# Binder design review: a nanobody against a Fe2OG dioxygenase domain-containing protein from Bdelloidea

Target, a Fe2OG dioxygenase domain-containing protein (possibly one domain of it): MEELNFEHTAITMYGKPVSLPRLQSWFAEEGLVVKELFQKQKQHVWTAPMLKLKAQLENQLDVKFDYCLVNLYRDGNDHINFHADNEAKDIIASMTLGATRRFVIRHLSCFGKVLTRKRKPLTTPDKKEYEFSLTNGSLIVMLGDMQQYWKHSVPKEKMVKDPRINLTFRTMQDK

Starting nanobody: DVQLQASGGGSVQAGGSLRLSCVASQNPDDFVIMGWYRQVPGSQRERVALINDFSSNLAGSVEGRFTISRDNAKNSIYLQMNNLKPEDSAVYYCRAFPPPGYWGQGTQVTVSS

Predicted complex (target, then binder):
């Protein structure tokens, strides 16, 4: 955990700085040019354990990951609201370490949308929500078309007192 | 112990269609992903398509021609292959992850000009 060098990221909302409700770090190959969104955070070089995990996932999924965004949820008050990872090009592999947290996936139609994120007509599926309890060592994979049709969230869970680390291996969209 | 049984291969002329089926010994929801890989003799297996509960992915070379789908009631995934080309000729393997490394027996697809 100490090797991950977490930072408290702030953003601007309604003209005021607002700290994100989680801590972040990101890791990539030295010299990798990243989207403007990540350039405000210090890039860290892969650790040996991360390289081993990265290689195993790349072999299993037949994908080449460019970077890993790491989120620390210090306890159940840290969270992330429903969103899509629009910067993702291909497969996202998300590994959980530590405390179990809920992971909720909802179809865009649950938010009143009639178009996909690529402005195509939205077809509503029979099942509009998935929920997973992501335990220590669990892996969830988001395949390439997910970000067009679904949003995902890690809700607040006040009863959770222990930290969760999420390792999200990704490919660069604007490479 | 996971068991996967792939079927539906065969010979077709270019432009034709085939549908591959893979029956698993357990509910597809028990896996992180399922999918199809293919191998030409002397080459590494390559990814063709992946699927899970809420998302899918197709290799660029087959996008627009192939479709992957699931039927949990039959513990099955399918690969619908349309507008087949000679370069699609290969042994096609069904895969589930985890466990790593289980491929089952493949089914031969041969596309003639």
């Amino acid at each position: 955990m100490e090797e991950l060098n977490f930072e408290h990221t702030a953003i601007t909302m309604y003209g005021k700085p607002v700290s994100l409700p989680r801590l972040q770090s990101w890791f990539a190959e030295e010299g990798l040019v990243v989207k403007e969104l990540f350039q405000k955070q210090k890039q860290h070089v892969w650790t040996a354990p991360m390289l081993k995990l990265k290689a195993q996932l790349e072999n299993q999924l037949d994908v080449k990951f460019d970077y890993c965004l790491v989120n620390l949820y210090r306890d159940g008050n840290d969270h992330i609201n429903f969103h899509a990872d629009n910067e993702a090009k291909d497969i996202i592999a998300s590994m959980t370490l530590g405390a179990t947290r809920r992971f909720v996936i909802r179809h865009l139609s649950c938010f009143g949308k009639v178009l996909t994120r690529k402005r195509k007509p939205l077809t509503t599926p029979d099942k509009k929500e998935y929920e997973f309890s992501l335990t220590n060592g669990s892996l969830i994979v988001m395949l390439g078309d997910m970000q067009q049709y679904w949003k995902h969230s890690v809700p607040k869970e006040k009863m959770v007192k222990d930290p969760r680390i999420n390792l999200t291996f990704r490919t660069m969209q604007d490479k | 112990d996971v068991q996967l049984q792939a079927s539906g291969g065969g010979s077709v002329q270019a432009g034709g269609s085939l549908r591959l089926s893979c029956v698993a010994s357990q509910n597809p929801d028990d896996f992180v992903i399922m999918g199809w890989y293919r191998q030409v003799p002397g080459s590494q297996r390559e990814r063709v398509a992946l699927i899970n509960d809420f998302s899918s992915n197709l290799a660029g070379s087959v996008e627009g021609r192939f479709t992957i789908s699931r039927d949990n009631a039959k513990n099955s995934i399918y690969l619908q292959m349309n507008n087949l080309k000679p370069e699609d000729s290969a042994v096609y393997y069904c895969r589930a992850f985890p466990p790593p490394g289980y491929w089952g027996q493949g089914t031969q697809v041969t596309v003639s000009s």

The structures and the effect of every sequence change are computed, inferred from how a structure prediction model scores the interface, and nothing here has been measured. Residues are numbered sequentially along each chain as shown.

## 1. Phe54→Glu

The first variant changes Phe54, in the binder's CDR2, to Glu. The edit is predicted to be strongly deleterious, and the starting design remains the current lead. Phe54 sits among the target's Ile105, Tyr130, Phe132, Ile140, Met142, Met146 and Trp150, and its backbone also hydrogen-bonds to Trp150. With Glu, the model no longer places the binder with confidence, so no new contacts can be read. The likely reason is that a negative charge is poorly suited to such a greasy, aromatic surface.

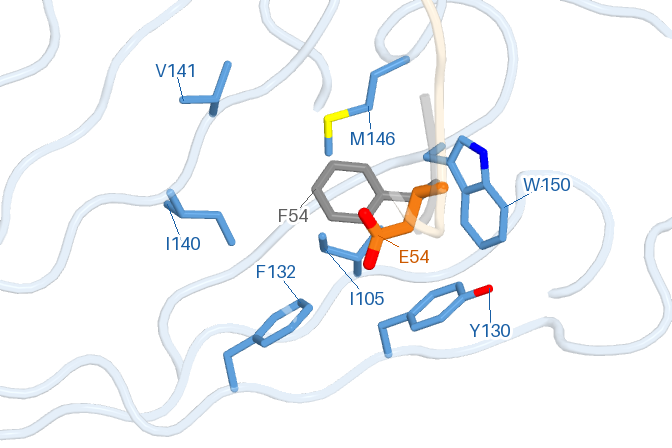
Close-up of Phe54→Glu laid onto the earlier design's pose, with the old side chain in gray, the new one in orange and target residues, including Tyr130, Phe132 and Met146, in blue. In every panel, a dashed line is a polar contact in that particular model; the description keeps to bonds found in a majority of the models.

## 2. Asn52→Asp

Asn52, also in CDR2, becomes Asp. Predicted binding is weaker, and the lead is unchanged. In the lead, the Asn52 side chain hydrogen-bonds to the backbone of the target's Val141. Asp loses that bond and rests against Leu143 instead. Nearby, binder Val32 loses its contact with Val141, Ile33 its contact with Leu61, and the backbone of Asp53 its hydrogen bond to Tyr130; binder Asn57 gains a contact with Ile91. Asp is close to Asn in size but negatively charged, so the charge probably costs the bond to Val141.

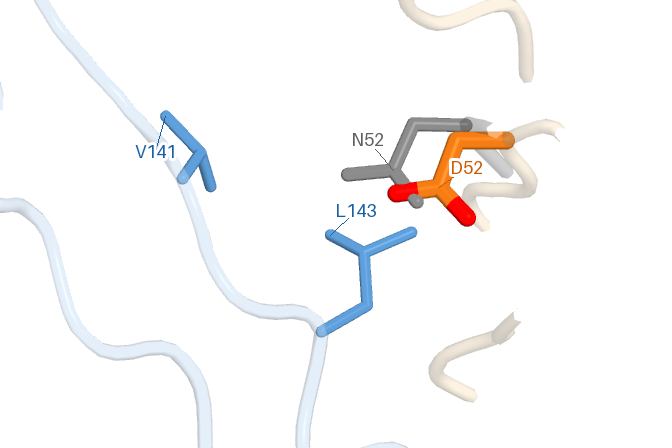
Close-up of Asn52→Asp beside target residues Val141 and Leu143.

## 3. Val32→Met

In CDR1, Val32 is replaced by Met. The edit is predicted to be neutral, and the current lead stays in place. Val32 lies against the target's Val141. Met keeps no steady contact with the target, and neighboring Ile33 lets go of Leu61. The lost contacts would suggest a penalty, yet none is predicted; one possible reason is that Met is still hydrophobic.

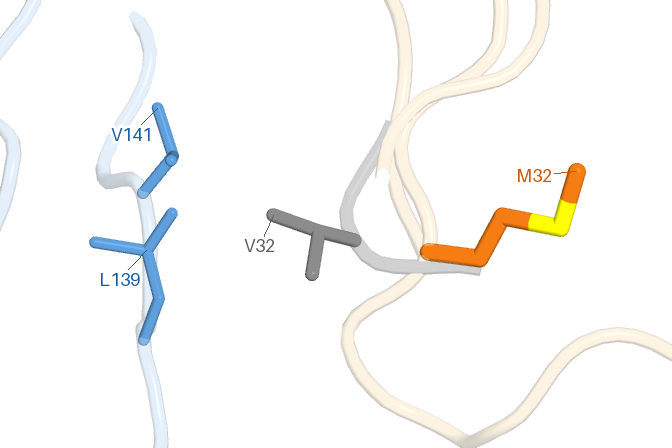
Close-up of Val32→Met near target residues Leu139 and Val141.

## 4. Ser56→Asn

Here CDR2 residue Ser56 becomes Asn. The variant is inferior by the score and is not carried forward. Ser56 is closely tied to the target's Asp145, hydrogen-bonding to it through both its backbone and its side chain. With Asn, the predicted pose is too uncertain to show what replaces those bonds. Asn is also polar, so polarity alone does not satisfy this position; its larger size may be the problem.

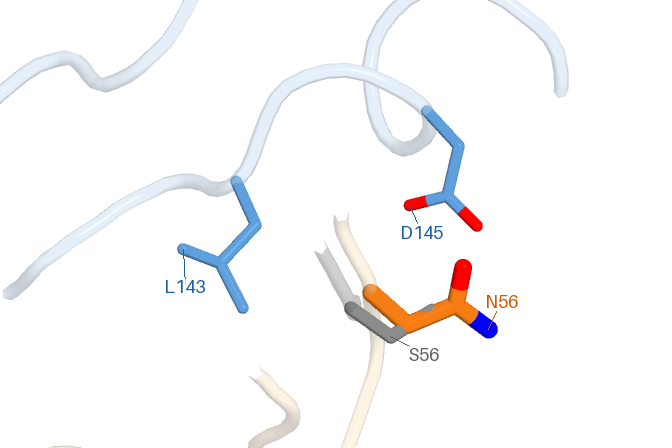
Close-up of Ser56→Asn beside target residues Leu143 and Asp145.

## 5. Ser55→Arg

Next door, Ser55 is exchanged for Arg. The predicted effect is negative and large, so the lead stands. The Ser55 side chain hydrogen-bonds to the backbone of the target's Leu143, and the residue touches both Leu143 and Met146. The model finds no reliable placement for the Arg variant. Arg is far larger than Ser and carries a positive charge, and its bulk is probably too much for a site that a small residue fills.

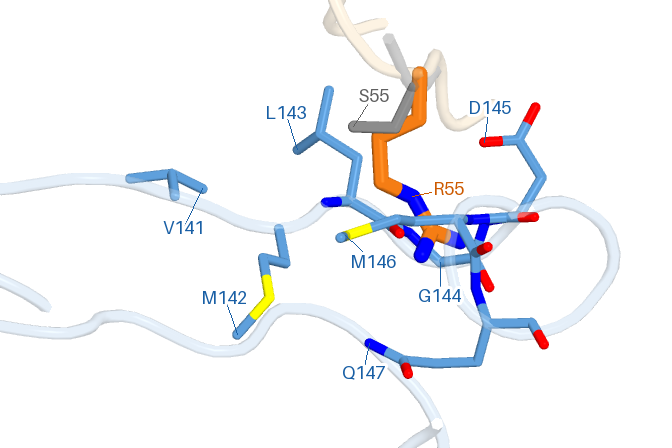
Close-up of Ser55→Arg laid onto the earlier design's pose, with target residues from Val141 to Gln147.

## 6. Val32→Phe with Gly101→Lys

This variant pairs Val32→Phe in CDR1 with Gly101→Lys in CDR3. Together the edits leave computed binding about level, and the lead is kept. Val32 gives up its contact with the target's Val141, while Gly101, which only grazed Gln60, gains nothing steady as Lys. Ile33 again loses Leu61. Elsewhere, the backbone of binder Ser56 bonds to that of Gly144, Phe97 reaches Leu61 and Pro99 meets Gln60. These gains may offset the losses, but the pair cannot show what either edit does alone.

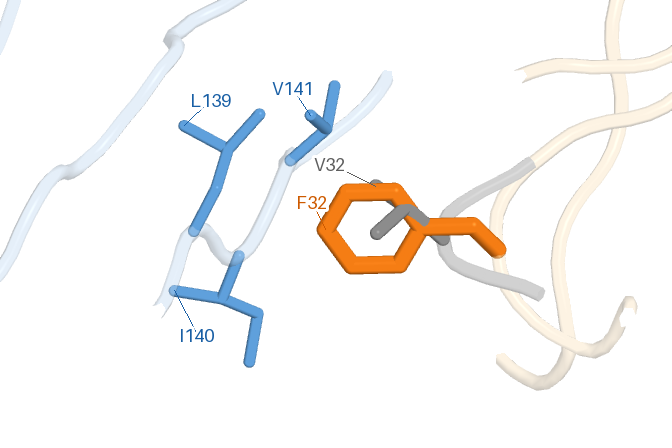
Close-up of Val32→Phe, from the variant that also carries Gly101→Lys, near target residues Leu139, Ile140 and Val141.

## 7. Asn52→Asp with Ser55→Ile

Two CDR2 edits come together: Asn52→Asp, already seen alone, and Ser55→Ile. The combination is predicted to be strongly deleterious, and the lead does not change. At stake are the side-chain hydrogen bonds from Asn52 to the backbone of Val141 and from Ser55 to the backbone of Leu143. No trustworthy pose emerges for the double variant. Asn52→Asp alone, on the same lead, is predicted to do less harm, so Ser55→Ile appears to add to the damage. Ile cannot form a side-chain hydrogen bond, which may be why.

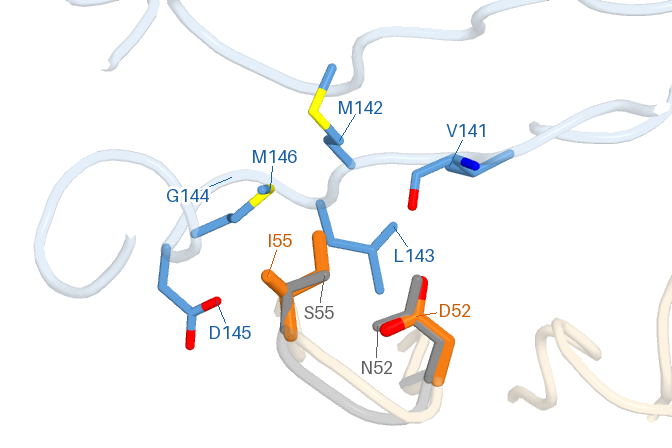
Close-up of Asn52→Asp with Ser55→Ile laid onto the earlier design's pose, with target residues from Val141 to Met146.

## 8. Met34→Ile with Asp53→Glu

Met34 in CDR1 becomes Ile, and Asp53 in CDR2 becomes Glu. The pair is predicted to be beneficial, and this variant becomes the current lead. Position 34 has no steady target contact before or after. Glu53 keeps its predecessor's contact with Tyr130 and its backbone hydrogen bond there, and adds a salt bridge with the target's Lys127. In CDR3, the backbone of Gly101 also gains a hydrogen bond to Gln60. Against this, Arg47 loses a bond to the backbone of Leu61, and Phe54 loses Trp150. Glu's longer acidic side chain probably helps it reach Lys127, but the two edits are not separated, so the gain belongs to the pair.

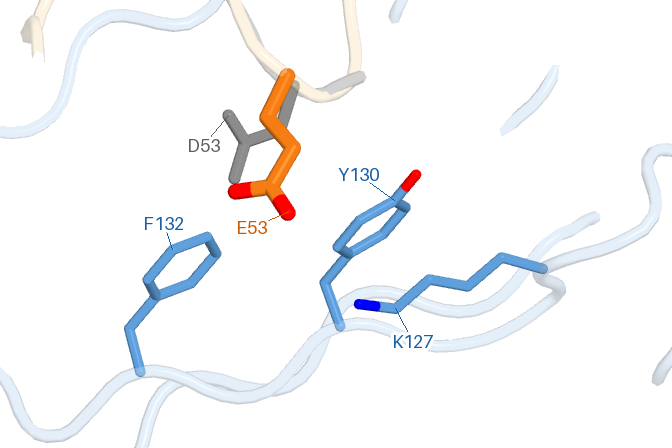
Close-up of Asp53→Glu, from the variant that also carries Met34→Ile, beside target residues Lys127, Tyr130 and Phe132.

## 9. Asn57→Thr

On the new lead, CDR2 residue Asn57 is changed to Thr. Computed binding goes up again, and Thr57 is carried forward. The contacts look the same on both sides of the edit: a hydrogen bond to the target's Asp90 and packing against Leu143. They therefore do not explain the gain. Thr does combine a hydroxyl with a methyl group, a mix that may suit a spot between an acidic and a greasy neighbor.

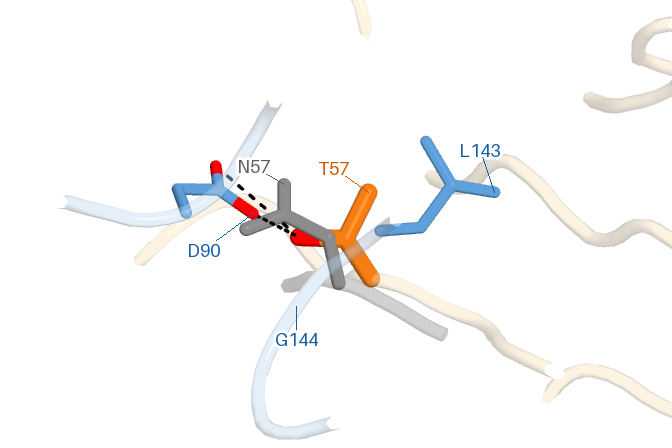
Close-up of Asn57→Thr beside target residues Asp90, Leu143 and Gly144.

## 10. Val32→Ser

Position 32 comes up again, this time as Ser. The variant is predicted to bind less well than the current lead, which stays. Val32 now touches both Leu139 and Val141 of the target; Ser holds neither. Binder Phe54 also loses Ile140, Val141 and Met142, while Asp30 and Phe31 pick up contacts with Tyr130, Phe132 and Ile105. Met, and Phe in its pair, also lost direct contact here without a predicted penalty, so contact loss alone is not the answer. Ser differs from both in being small and polar, which may matter more.

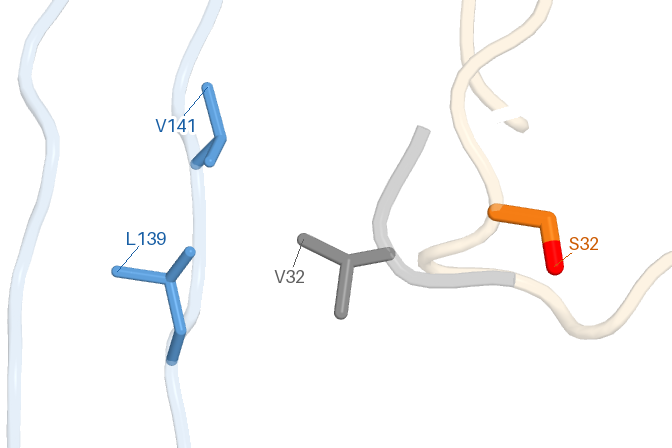
Close-up of Val32→Ser near target residues Leu139 and Val141.

## 11. Asn52→Gly with Phe54→Tyr

Asn52→Gly and Phe54→Tyr are made together in CDR2. Predicted binding is much weaker, and the lead holds. Asn52 supplies the hydrogen bond to the backbone of Val141, and Phe54 fills the hydrophobic patch running from Ile105 to Met146. The model cannot settle on a pose for the pair. Gly has no side chain with which to make the Asn52 bond, a plausible part of the loss, but this variant alone cannot divide the blame.

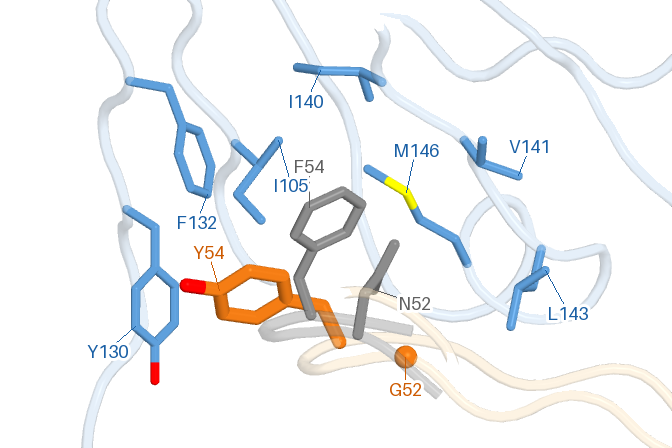
Close-up of Asn52→Gly with Phe54→Tyr among target residues including Tyr130, Phe132, Val141 and Leu143.

## 12. Phe54→Tyr

Now Phe54→Tyr is tried by itself. It is predicted to be deleterious, though less severely than when joined to Asn52→Gly, which suggests that Gly adds harm of its own. Tyr54 stays against Ile105, Tyr130, Phe132, Ile140 and Met146, and its side chain gains a hydrogen bond to the backbone of Val141. It loses its packing on Val141 and Met142. The added hydroxyl probably sits poorly in a largely hydrophobic patch, even with a bonding partner. The lead is unchanged.

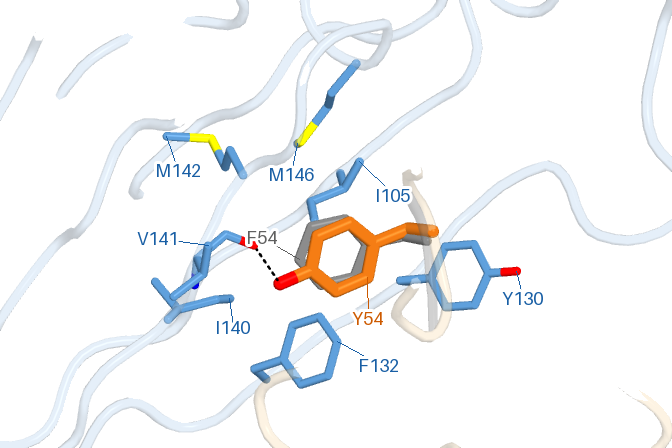
Close-up of Phe54→Tyr among target residues including Tyr130, Phe132, Val141 and Met142.

## 13. Phe54→Val

Val takes the place of Phe54. The result is inferior by the score, and Phe54 is retained. Val54 keeps Tyr130 and Met146 and regains Trp150, both by packing and through a backbone hydrogen bond, but it no longer meets Ile105, Phe132, Ile140, Val141 or Met142. Val is hydrophobic but likely too small to fill the patch.

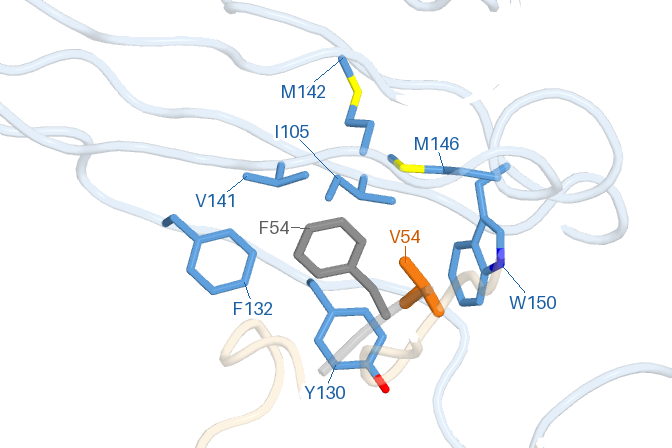
Close-up of Phe54→Val among target residues including Ile105, Tyr130, Phe132 and Trp150.

## 14. Phe54→Met

The same position is changed to Met. The predicted effect is negative, and the lead stands. Met54 holds on to Ile105, Tyr130, Phe132 and Met146, and its backbone bonds to Trp150, but Ile140, Val141 and Met142 are lost. Binder Asn52 gains a contact with Leu143, while Val32 loses Leu139. Met is long and hydrophobic but lacks an aromatic ring, which may be what the patch misses.

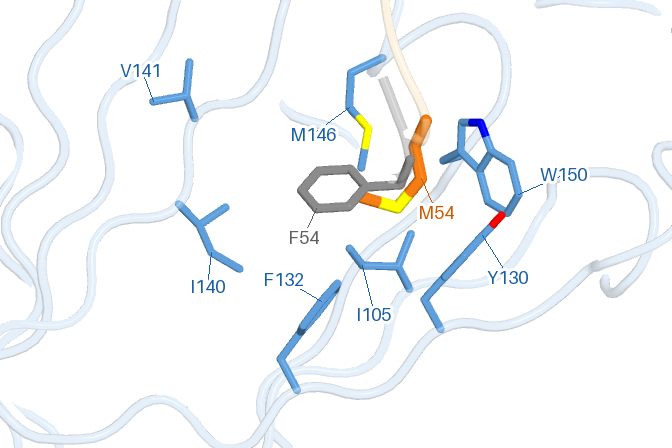
Close-up of Phe54→Met among target residues including Ile105, Tyr130, Phe132 and Trp150.

## 15. Ser55→Thr with Ser56→Ala

The two neighboring CDR2 serines change at once, Ser55 to Thr and Ser56 to Ala. The pair is predicted to be strongly deleterious and is dropped. Ser55 contributes its side-chain bond to the backbone of Leu143 and its contacts with Leu143 and Met146; in this lead Ser56 only lightly touches Leu143, Gly144 and Asp145. The variant's pose is not predicted with confidence. Thr keeps a hydroxyl but adds bulk, which may be unwelcome at position 55, though the share owed to each edit is unknown.

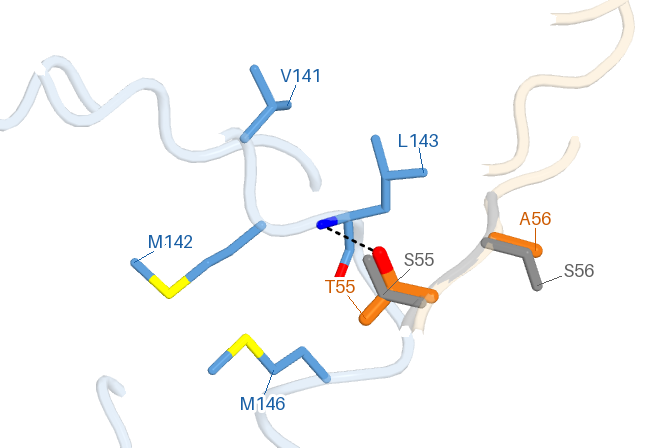
Close-up of Ser55→Thr with Ser56→Ala near target residues Val141, Met142, Leu143 and Met146.

## 16. Arg95→Asn

In CDR3, Arg95 becomes Asn. The edit is predicted to be highly beneficial, and it joins the lead. Arg95 hydrogen-bonds to both the backbone and the side chain of the target's Gln60; Asn95 keeps only the side-chain bond. A count of bonds would point the other way, so the contacts do not explain the size of the gain. A shorter, uncharged side chain may simply be a better match for neutral Gln60.

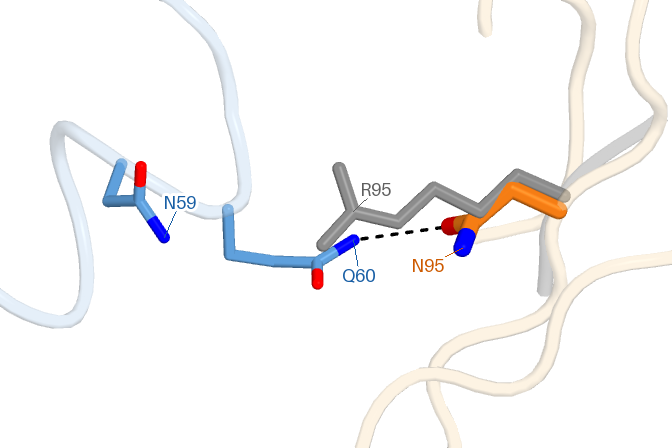
Close-up of Arg95→Asn beside target residues Asn59 and Gln60.

## The final design

The overall best is the last lead, which combines Met34→Ile, Asp53→Glu, Asn57→Thr and Arg95→Asn. Its computed binding is far stronger than that of the starting design, and its interface is confidently predicted.

Final nanobody: DVQLQASGGGSVQAGGSLRLSCVASQNPDDFVIIGWYRQVPGSQRERVALINEFSSTLAGSVEGRFTISRDNAKNSIYLQMNNLKPEDSAVYYCNAFPPPGYWGQGTQVTVSS

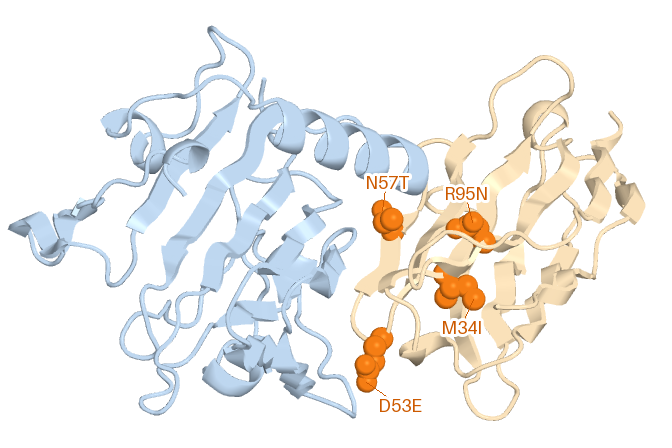
The whole final complex, with the target in pale blue, the binder in pale orange and the side chains that differ from the start as orange spheres.

## What this target wants from a binder

The predictions favor a CDR2-centered interface. At position 54, Phe is preferred over every replacement tried: the patch formed by Ile105, Tyr130, Phe132, Ile140, Val141, Met142 and Met146 appears to want a large, purely hydrophobic aromatic ring. Glu fares worst of the single edits there, while Tyr, Val and Met also lose ground.

Around that anchor, small and polar residues matter. Asn52 should stay, since its side chain bonds to the backbone of Val141; Asp is unfavorable, and Gly appears to be. Ser55, bonded to the backbone of Leu143, is best left alone: Arg is strongly disfavored, and Ile and Thr appear only in harmful pairs. Ser56 also looks worth keeping, as Asn is unfavorable and Ala is untested by itself.

At the edges, an acidic residue at 53 can pair with Lys127, and Glu is favored there, with the caveat that it arrived alongside Met34→Ile. Thr at 57 suits the spot between Asp90 and Leu143. Asn at 95, facing Gln60, is strongly favored over Arg. Position 32 tolerates Met, and apparently Phe, but not Ser, so it is best kept hydrophobic.

One feature of the final design deserves attention: binder Glu63 lies close to the target's Asp145, and these like charges may repel. No edit tests that position, so it remains an open question.